# Shaping a nanobody against a Legionella secreted endonuclease

The binder covers a largely helical face of a secreted endonuclease from Legionella, along with an adjoining loop. This surface mixes hydrophobic side chains with polar and charged groups. The binder is a 114-residue nanobody with three binding loops, CDR1 to CDR3.

Target, possibly a single domain of the enzyme: MLRFVVMAWAMFMLNSCAAHDERYYRLNPPELIDVMKACPEKQPRHLSCDELKPVFAEVSQMAYQLQINPQRFGSRILSLQEELGKQQALLEQNPNQPQLAADIEKKQQQLAELLAIVRWLEAPEG

Starting design: QVQLVESGGGLVQAEGSLRLSCLVSGDTYDSFAMGWYRQAPGKQREFVARIGFFGSADYADSVRGRFTISKDNSKKTLYLQMGSLQPEDTAVYYCRLRTMETYWGQGTQVTVSS

Residues are numbered sequentially along each chain, not by an antibody scheme. All structures and binding effects here are calculated, not measured. Mutations are always in the binder, and each design is built on and compared with the running best, initially the starting design.

## Design 1

What happens on mutating aspartate 30 to leucine and threonine 99 to serine?

Prediction: The pair is strongly disfavored by the calculation and is dropped. Beforehand, Asp30 in CDR1 grazes the target's Gln67 and Ile68, while Thr99 in CDR3 rests on Gln67. The variant has no reliable pose, which these modest contacts do not explain.

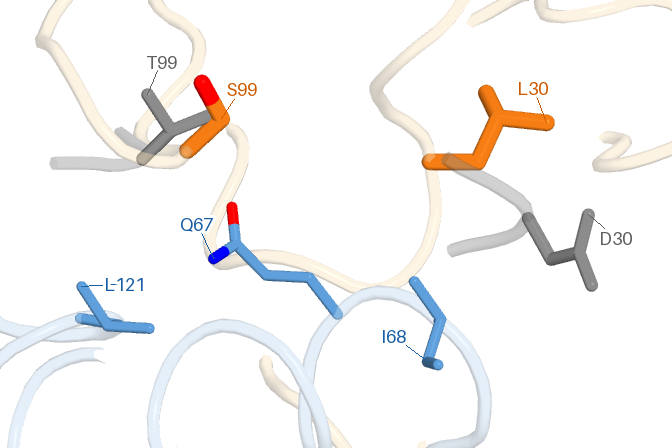
Leu30 and Ser99 overlaid on the earlier pose near Gln67, Ile68 and Leu121, with old side chains gray, new ones orange and target residues blue. Throughout, dashed lines are the polar contacts of just the one model drawn; the text counts only contacts that most of the models share.

## Design 2

How does the binder take tyrosine 29 to histidine, arginine 98 to tryptophan and methionine 100 to glycine?

Prediction: Predicted binding is far weaker, with no dependable pose, so the starting design stays. In it, Tyr29 lies against the target's Tyr64, Gln67 and Ile68, Arg98 against Leu121, and Met100 against Phe56 and Trp120. Glycine has no side chain to cover those aromatic rings, one plausible cost.

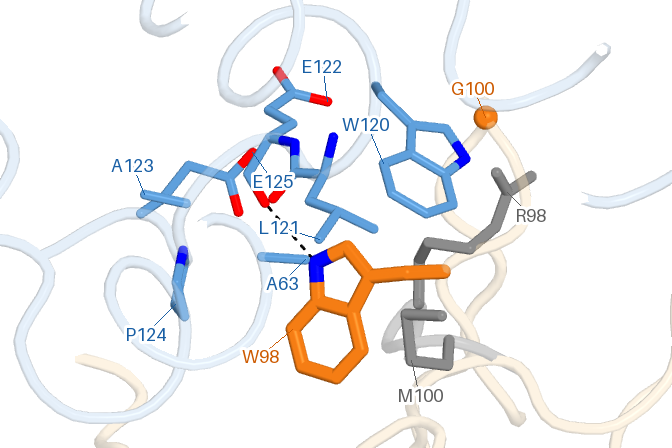
The mutations to Trp98 and Gly100 near the target's Trp120 and Leu121.

## Design 3

What follows from phenylalanine 54 to tryptophan and glutamate 101 to aspartate?

Prediction: The modelled interface improves, and this becomes the running best. Trp54 in CDR2 keeps phenylalanine's contacts with the target's Leu66, Pro70, Gly74 and Val118, and adds a hydrogen bond to the Pro70 backbone, which its ring NH makes possible. Asp101 forms a salt bridge with the target's Lys37, where the longer glutamate had no steady partner. Either mutation could supply the gain.

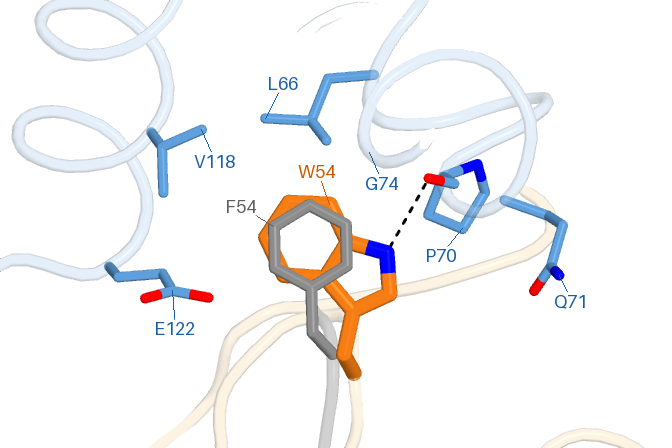
Phenylalanine 54 to tryptophan among the target's Leu66, Pro70, Gly74 and Val118.

## Design 4

What is the effect of alanine 33 to methionine and phenylalanine 53 to tyrosine?

Prediction: The pair is predicted to be highly deleterious and is discarded, with no credible pose. In the running best, Ala33 touches the target's Glu122. Phe53 nestles among Leu66, Gln67, Leu121 and Glu122, its backbone hydrogen-bonded to Glu122. A longer side chain or an added hydroxyl may crowd this spot.

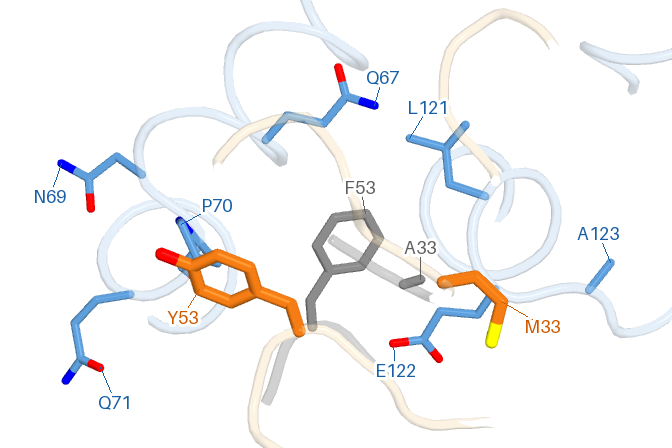
Tyr53 and Met33 overlaid on the earlier pose near the target's Gln67, Leu121 and Glu122.

## Design 5

What comes of tyrosine 29 to asparagine, glycine 52 to tyrosine and phenylalanine 53 to leucine?

Prediction: The calculation heavily disfavors the set, which yields no trustworthy pose and is not kept. Tyr29 had covered the target's Tyr64 and Gln67, and Gly52 had skimmed Glu122. A ring at 52 may lack room, while leucine may fill Phe53's hydrophobic site less well.

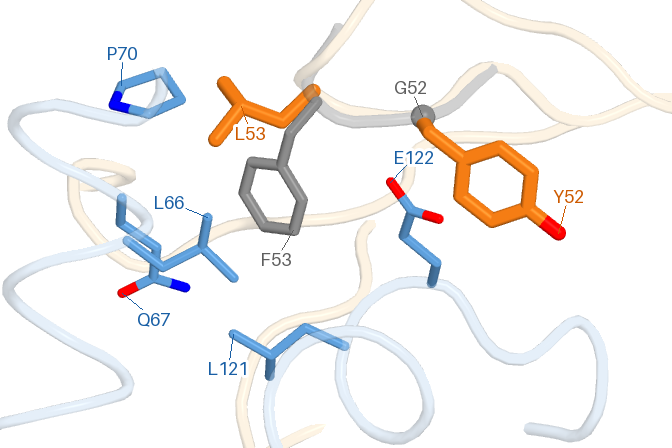
Leu53 and Tyr52 overlaid on the earlier pose near the target's Leu66, Leu121 and Glu122.

## Design 6

How do phenylalanine 32 to tyrosine and threonine 99 to alanine fare?

Prediction: They are predicted to be beneficial, and both carry forward. Neither ring at 32 steadily touches the target, and Ala99, like threonine, only brushes Gln67, Trp120 and Leu121. However, the binder's Asp30 gains a backbone-to-backbone hydrogen bond with Gln67 and settles against Ile68. The benefit may be indirect, through the seating of CDR1.

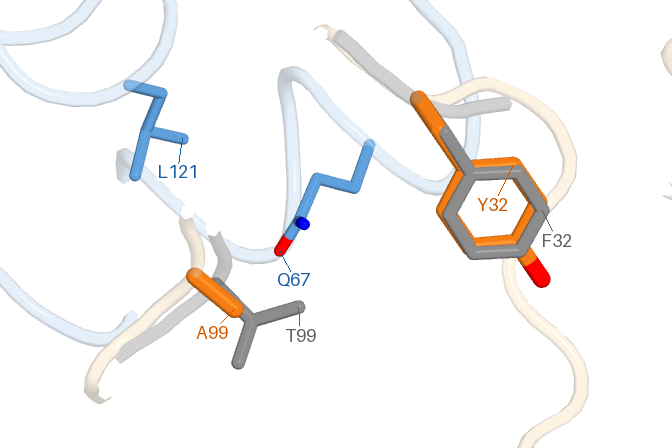
The mutations to Ala99 and Tyr32, with the target's Gln67 and Leu121.

## Design 7

What results from tyrosine 29 to lysine, aspartate 30 to alanine and arginine 50 to phenylalanine?

Prediction: The combination is predicted to be neutral, so the running best stands. Lys29 gives up the target's Tyr64 and Gln67 and just reaches Ile68. Ala30 leans on Gln67 without the backbone bond or Ile68 contact. Position 50 trades Pro124 for Glu122, and the binder's Phe53 gains Pro70. These positions may be tolerant, or losses and gains may cancel.

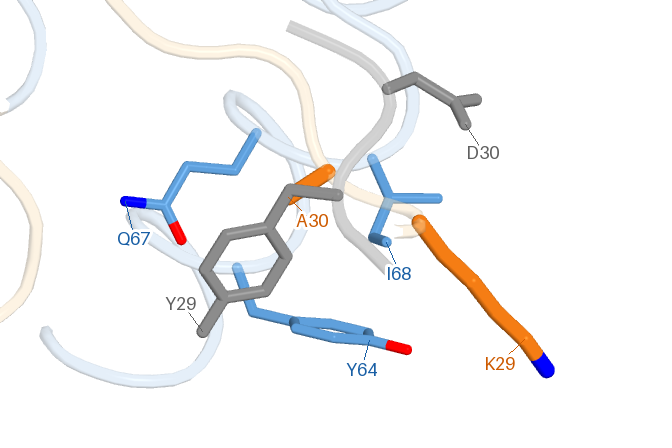
The mutations to Ala30 and Lys29 beside the target's Tyr64, Gln67 and Ile68.

## Design 8

What happens with serine 31 to leucine and arginine 98 to asparagine?

Prediction: The pair is predicted to impair binding severely and is set aside without a reliable pose. Ser31 had touched the target's Pro70 and bonded backbone to backbone with Gln67, a close approach that leucine might obstruct. Asparagine may be too short to replace Arg98 against Leu121.

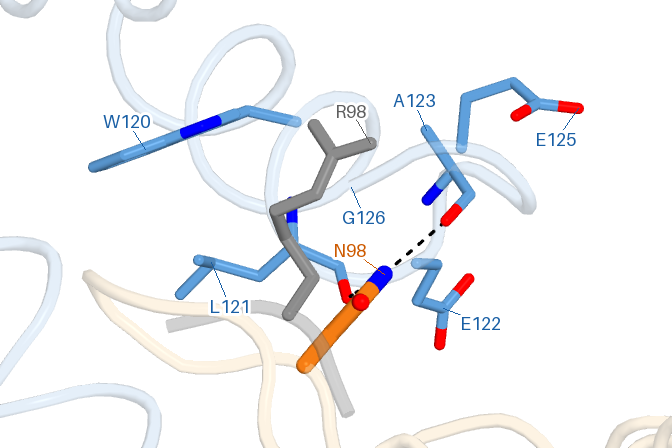
Arginine 98 to asparagine near the target's Trp120, Leu121 and Glu122.

## Design 9

What do aspartate 30 to leucine, arginine 96 to threonine and alanine 99 to serine do together?

Prediction: Predicted binding is stronger, making this the running best. Leu30 loses aspartate's backbone bond but spreads over the target's Tyr64, Gln67 and Ile68, a patch suited to a hydrophobic side chain. The binder's Tyr29 shifts from Tyr64 and Gln67 to Ile68, and Phe53 gains Pro70. Ser99 hydrogen-bonds to Gln67, while Thr96 drops arginine's faint contact with Glu125.

Leu30 and Ser99 also appear in the disfavored design 1, so their value seems to depend on the surrounding sequence.

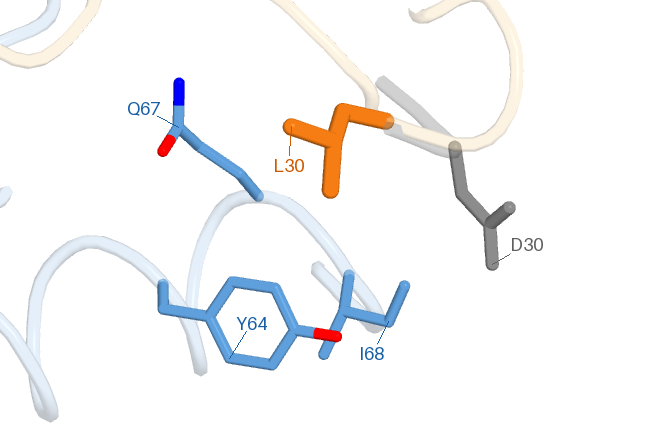
Aspartate 30 to leucine beside the target's Tyr64, Gln67 and Ile68.

## Design 10

What is the effect of leucine 30 to serine and serine 99 to aspartate?

Prediction: The modelled interface deteriorates sharply, and neither mutation is kept. Ser30 hydrogen-bonds to the target backbone at Gln67 and Ile68, but leucine's packing is gone. Asp99 loses the bond to Gln67. The binder's Tyr29 also leaves Ile68, and Met100 leaves Phe56. New polar bonds apparently cannot offset these losses.

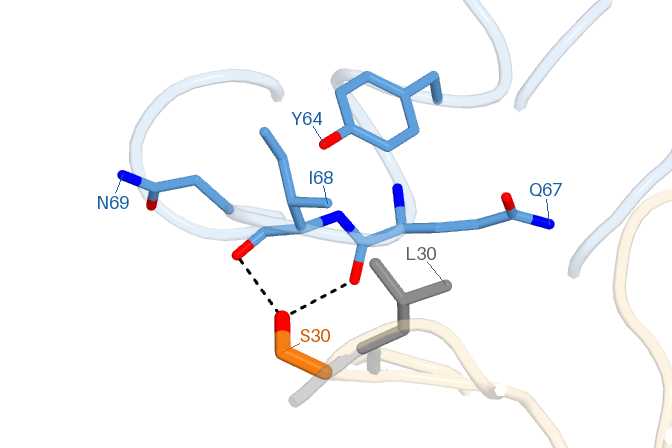
Leucine 30 to serine beside the target's Tyr64, Gln67 and Ile68.

## Design 11

How do serine 31 to asparagine, alanine 33 to valine and threonine 102 to histidine fare?

Prediction: Predicted binding is weaker, so the running best remains. Asn31 keeps serine's contacts and adds a bond to the target's Gln67 backbone. Val33 reaches Leu121 as well as Glu122, and His102 meets Glu125 where threonine had no steady contact. Yet the binder's Ser99 loses its bond to Gln67, which may outweigh the additions.

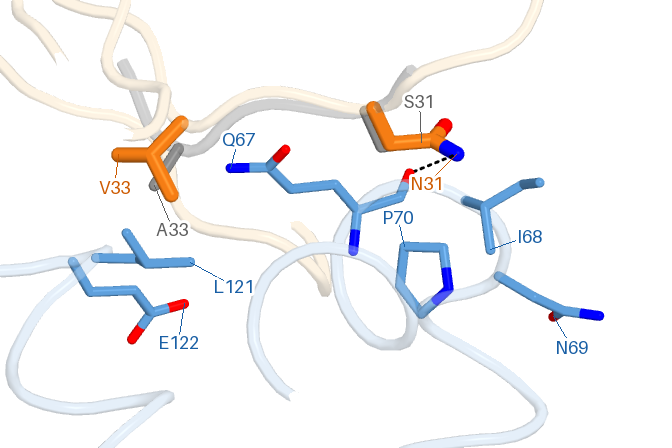
The mutations to Asn31 and Val33 near the target's Gln67, Pro70, Leu121 and Glu122.

## Design 12

What follows from alanine 33 to leucine, arginine 98 to tryptophan and aspartate 101 to serine?

Prediction: The trio is predicted to be very deleterious and is dropped, with no convincing pose. In the running best, Arg98 lies along the target's Trp120 and Leu121 and hydrogen-bonds to the Trp120 backbone, a role a rigid ring may not copy. Serine lacks the charge for Asp101's bridge to Lys37, and Leu33 may crowd Glu122.

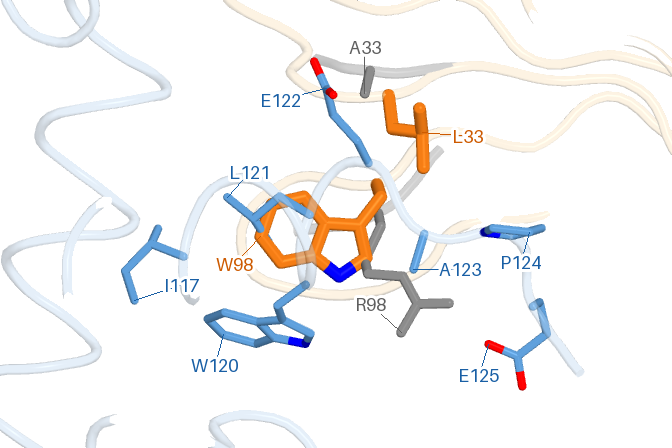
Trp98 and Leu33 overlaid on the earlier pose near the target's Trp120, Leu121 and Glu122.

## Design 13

What comes of leucine 30 to asparagine and tryptophan 54 to arginine?

Prediction: The calculation strongly disfavors this design and cannot place it reliably, so it is abandoned. Asparagine removes Leu30's hydrophobic cover of the target's Tyr64 and Ile68. Arginine brings a charge to Trp54's site among Leu66, Pro70 and Val118, probably a poor match for such nonpolar neighbors.

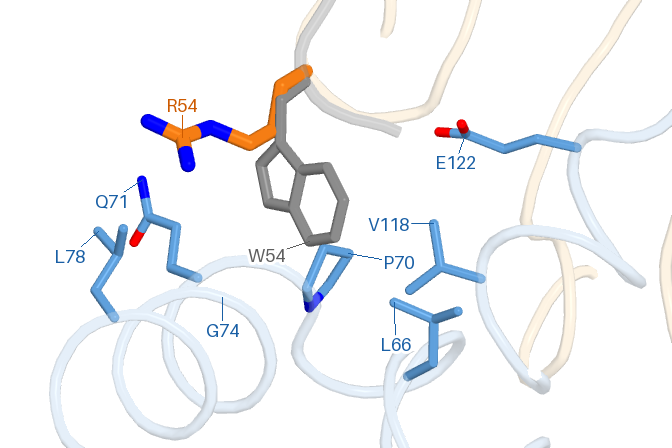
Arg54 overlaid on the earlier pose among the target's Leu66, Pro70, Gly74 and Val118.

## Design 14

What happens on mutating tyrosine 29 to serine, alanine 33 to phenylalanine and glycine 52 to histidine?

Prediction: Predicted binding is much weaker, with no settled pose, and the running best holds. Tyr29 had touched the target's Ile68, while Ala33 and Gly52 both sat by Glu122. Because design 7 tolerates losing Tyr29, crowding from the new rings is the likelier cause.

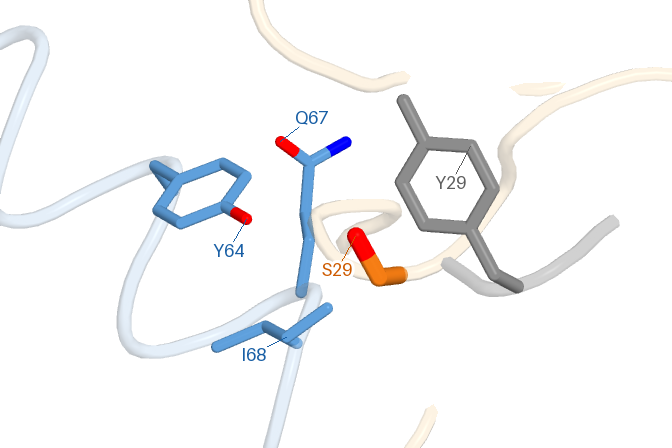
Ser29 overlaid on the earlier pose near the target's Tyr64, Gln67 and Ile68.

## Design 15

What results from leucine 30 to serine and serine 99 to arginine?

Prediction: The modelled interface deteriorates greatly, and the pair is discarded. Arg99 still hydrogen-bonds to the target's Gln67, but Ser30 only skims Ile68 and Pro70. The binder's Tyr29 picks up Gln67, while Ser31 loses its backbone bond there. Preserving the bond at 99 seems insufficient when CDR1 loosens.

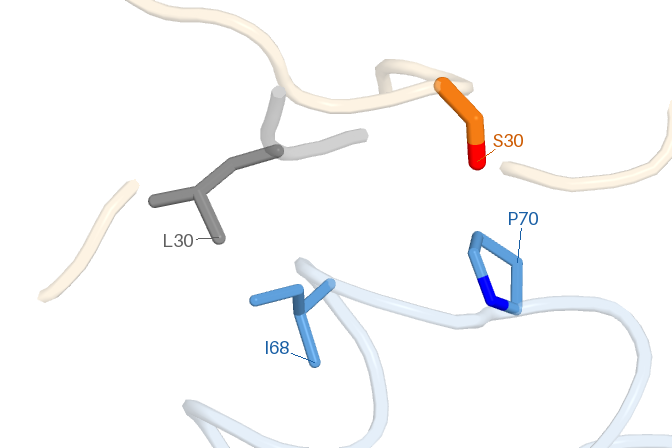
Leucine 30 to serine near the target's Ile68 and Pro70, with the old binder overlaid on the new pose.

## Design 16

How does the binder take tyrosine 29 to alanine, serine 31 to alanine and alanine 33 to serine?

Prediction: They are predicted to impair binding badly and are not kept. No dependable pose emerges. Before mutation, these residues touch the target's Ile68, Pro70 and Glu122, respectively. Alanine could still make Ser31's backbone bond to Gln67, so the contacts do not readily explain so large an effect.

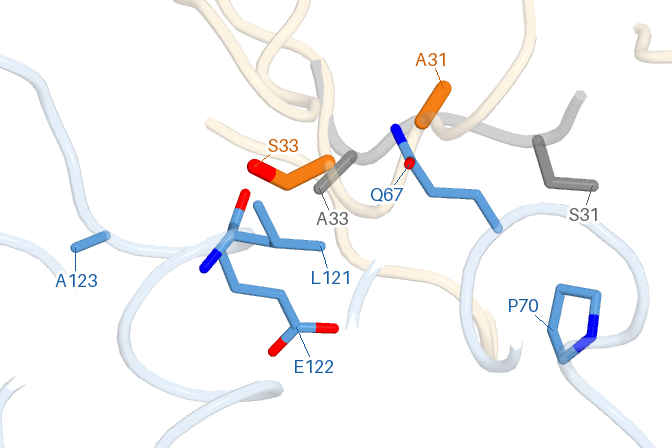
Ala31 and Ser33 overlaid on the earlier pose near the target's Gln67, Pro70 and Glu122.

## Design 17

What do leucine 30 to asparagine and tryptophan 54 to phenylalanine do together?

Prediction: The pair is markedly disfavored by the calculation and is set aside. Asn30 touches the target's Ile68 and bonds to its backbone, but gives up Tyr64 and Gln67. Phe54 keeps tryptophan's neighbors without the hydrogen bond to Pro70, and the binder's Ser99 loses its bond to Gln67. Any of these losses may contribute.

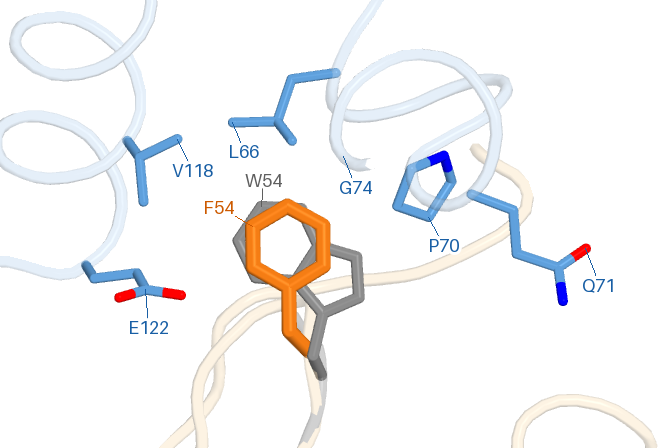
Tryptophan 54 to phenylalanine among the target's Leu66, Pro70, Gly74 and Val118.

## Design 18

What is the effect of leucine 30 to aspartate and tryptophan 54 to phenylalanine?

Prediction: Predicted binding is far weaker, leaving the running best unchanged. Asp30 only grazes the target's Gln67, and Phe54 again lacks the Pro70 bond. The binder's Tyr29 gains Gln67, but Ser31's backbone bond to it disappears. Restoring these starting residues suggests that Leu30, Trp54 or both matter.

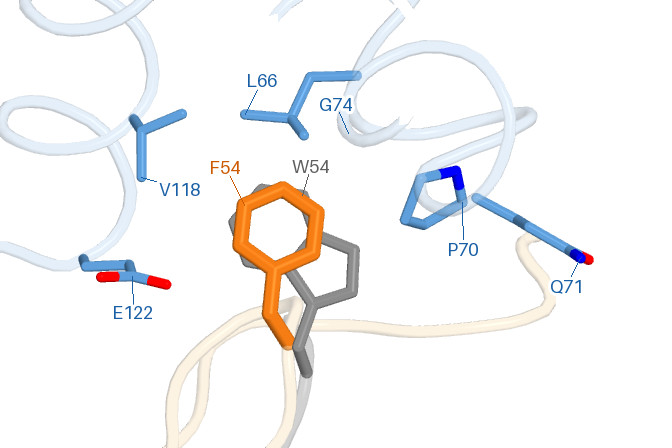
Tryptophan 54 to phenylalanine near the target's Leu66, Pro70 and Val118.

## The overall best

Design 9 is the overall best, with a confidently modelled interface and much stronger predicted binding than the start. It carries Leu30, Tyr32, Trp54, Thr96, Ser99 and Asp101.

Final design: QVQLVESGGGLVQAEGSLRLSCLVSGDTYLSYAMGWYRQAPGKQREFVARIGFWGSADYADSVRGRFTISKDNSKKTLYLQMGSLQPEDTAVYYCTLRSMDTYWGQGTQVTVSS

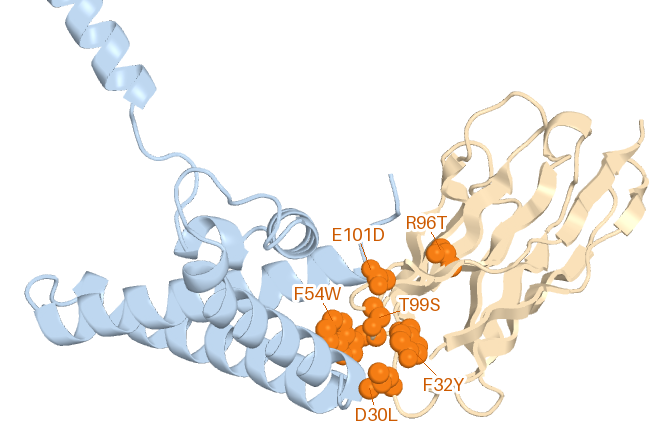
The whole final complex, with the target pale blue, the binder pale orange and side chains that differ from the start as orange spheres.

## What this target wants

The predictions favor an aromatic core in CDR2: Phe53 between the target's Leu66 and Leu121, and Trp54 against Pro70 and Val118, donating a hydrogen bond to the backbone. On either side, they favor hydrophobic cover, from Leu30 over the target's Tyr64 and Ile68 and from Met100 over Phe56 and Trp120.

The favored polar contacts are Ser31's backbone and Ser99 to the target's Gln67, a long Arg98 to the Trp120 backbone, and a short, acidic Asp101 to Lys37. The binder's framework residues Tyr37 and Trp104 meet the target's loop at Glu125.

The calculations argue against bulk at binder positions 31, 33 and 52, replacing Phe53 or Arg98, charge at 54 or 99, and exchanging Leu30 for a polar residue. Since every design combines mutations, each single-position preference remains an inference.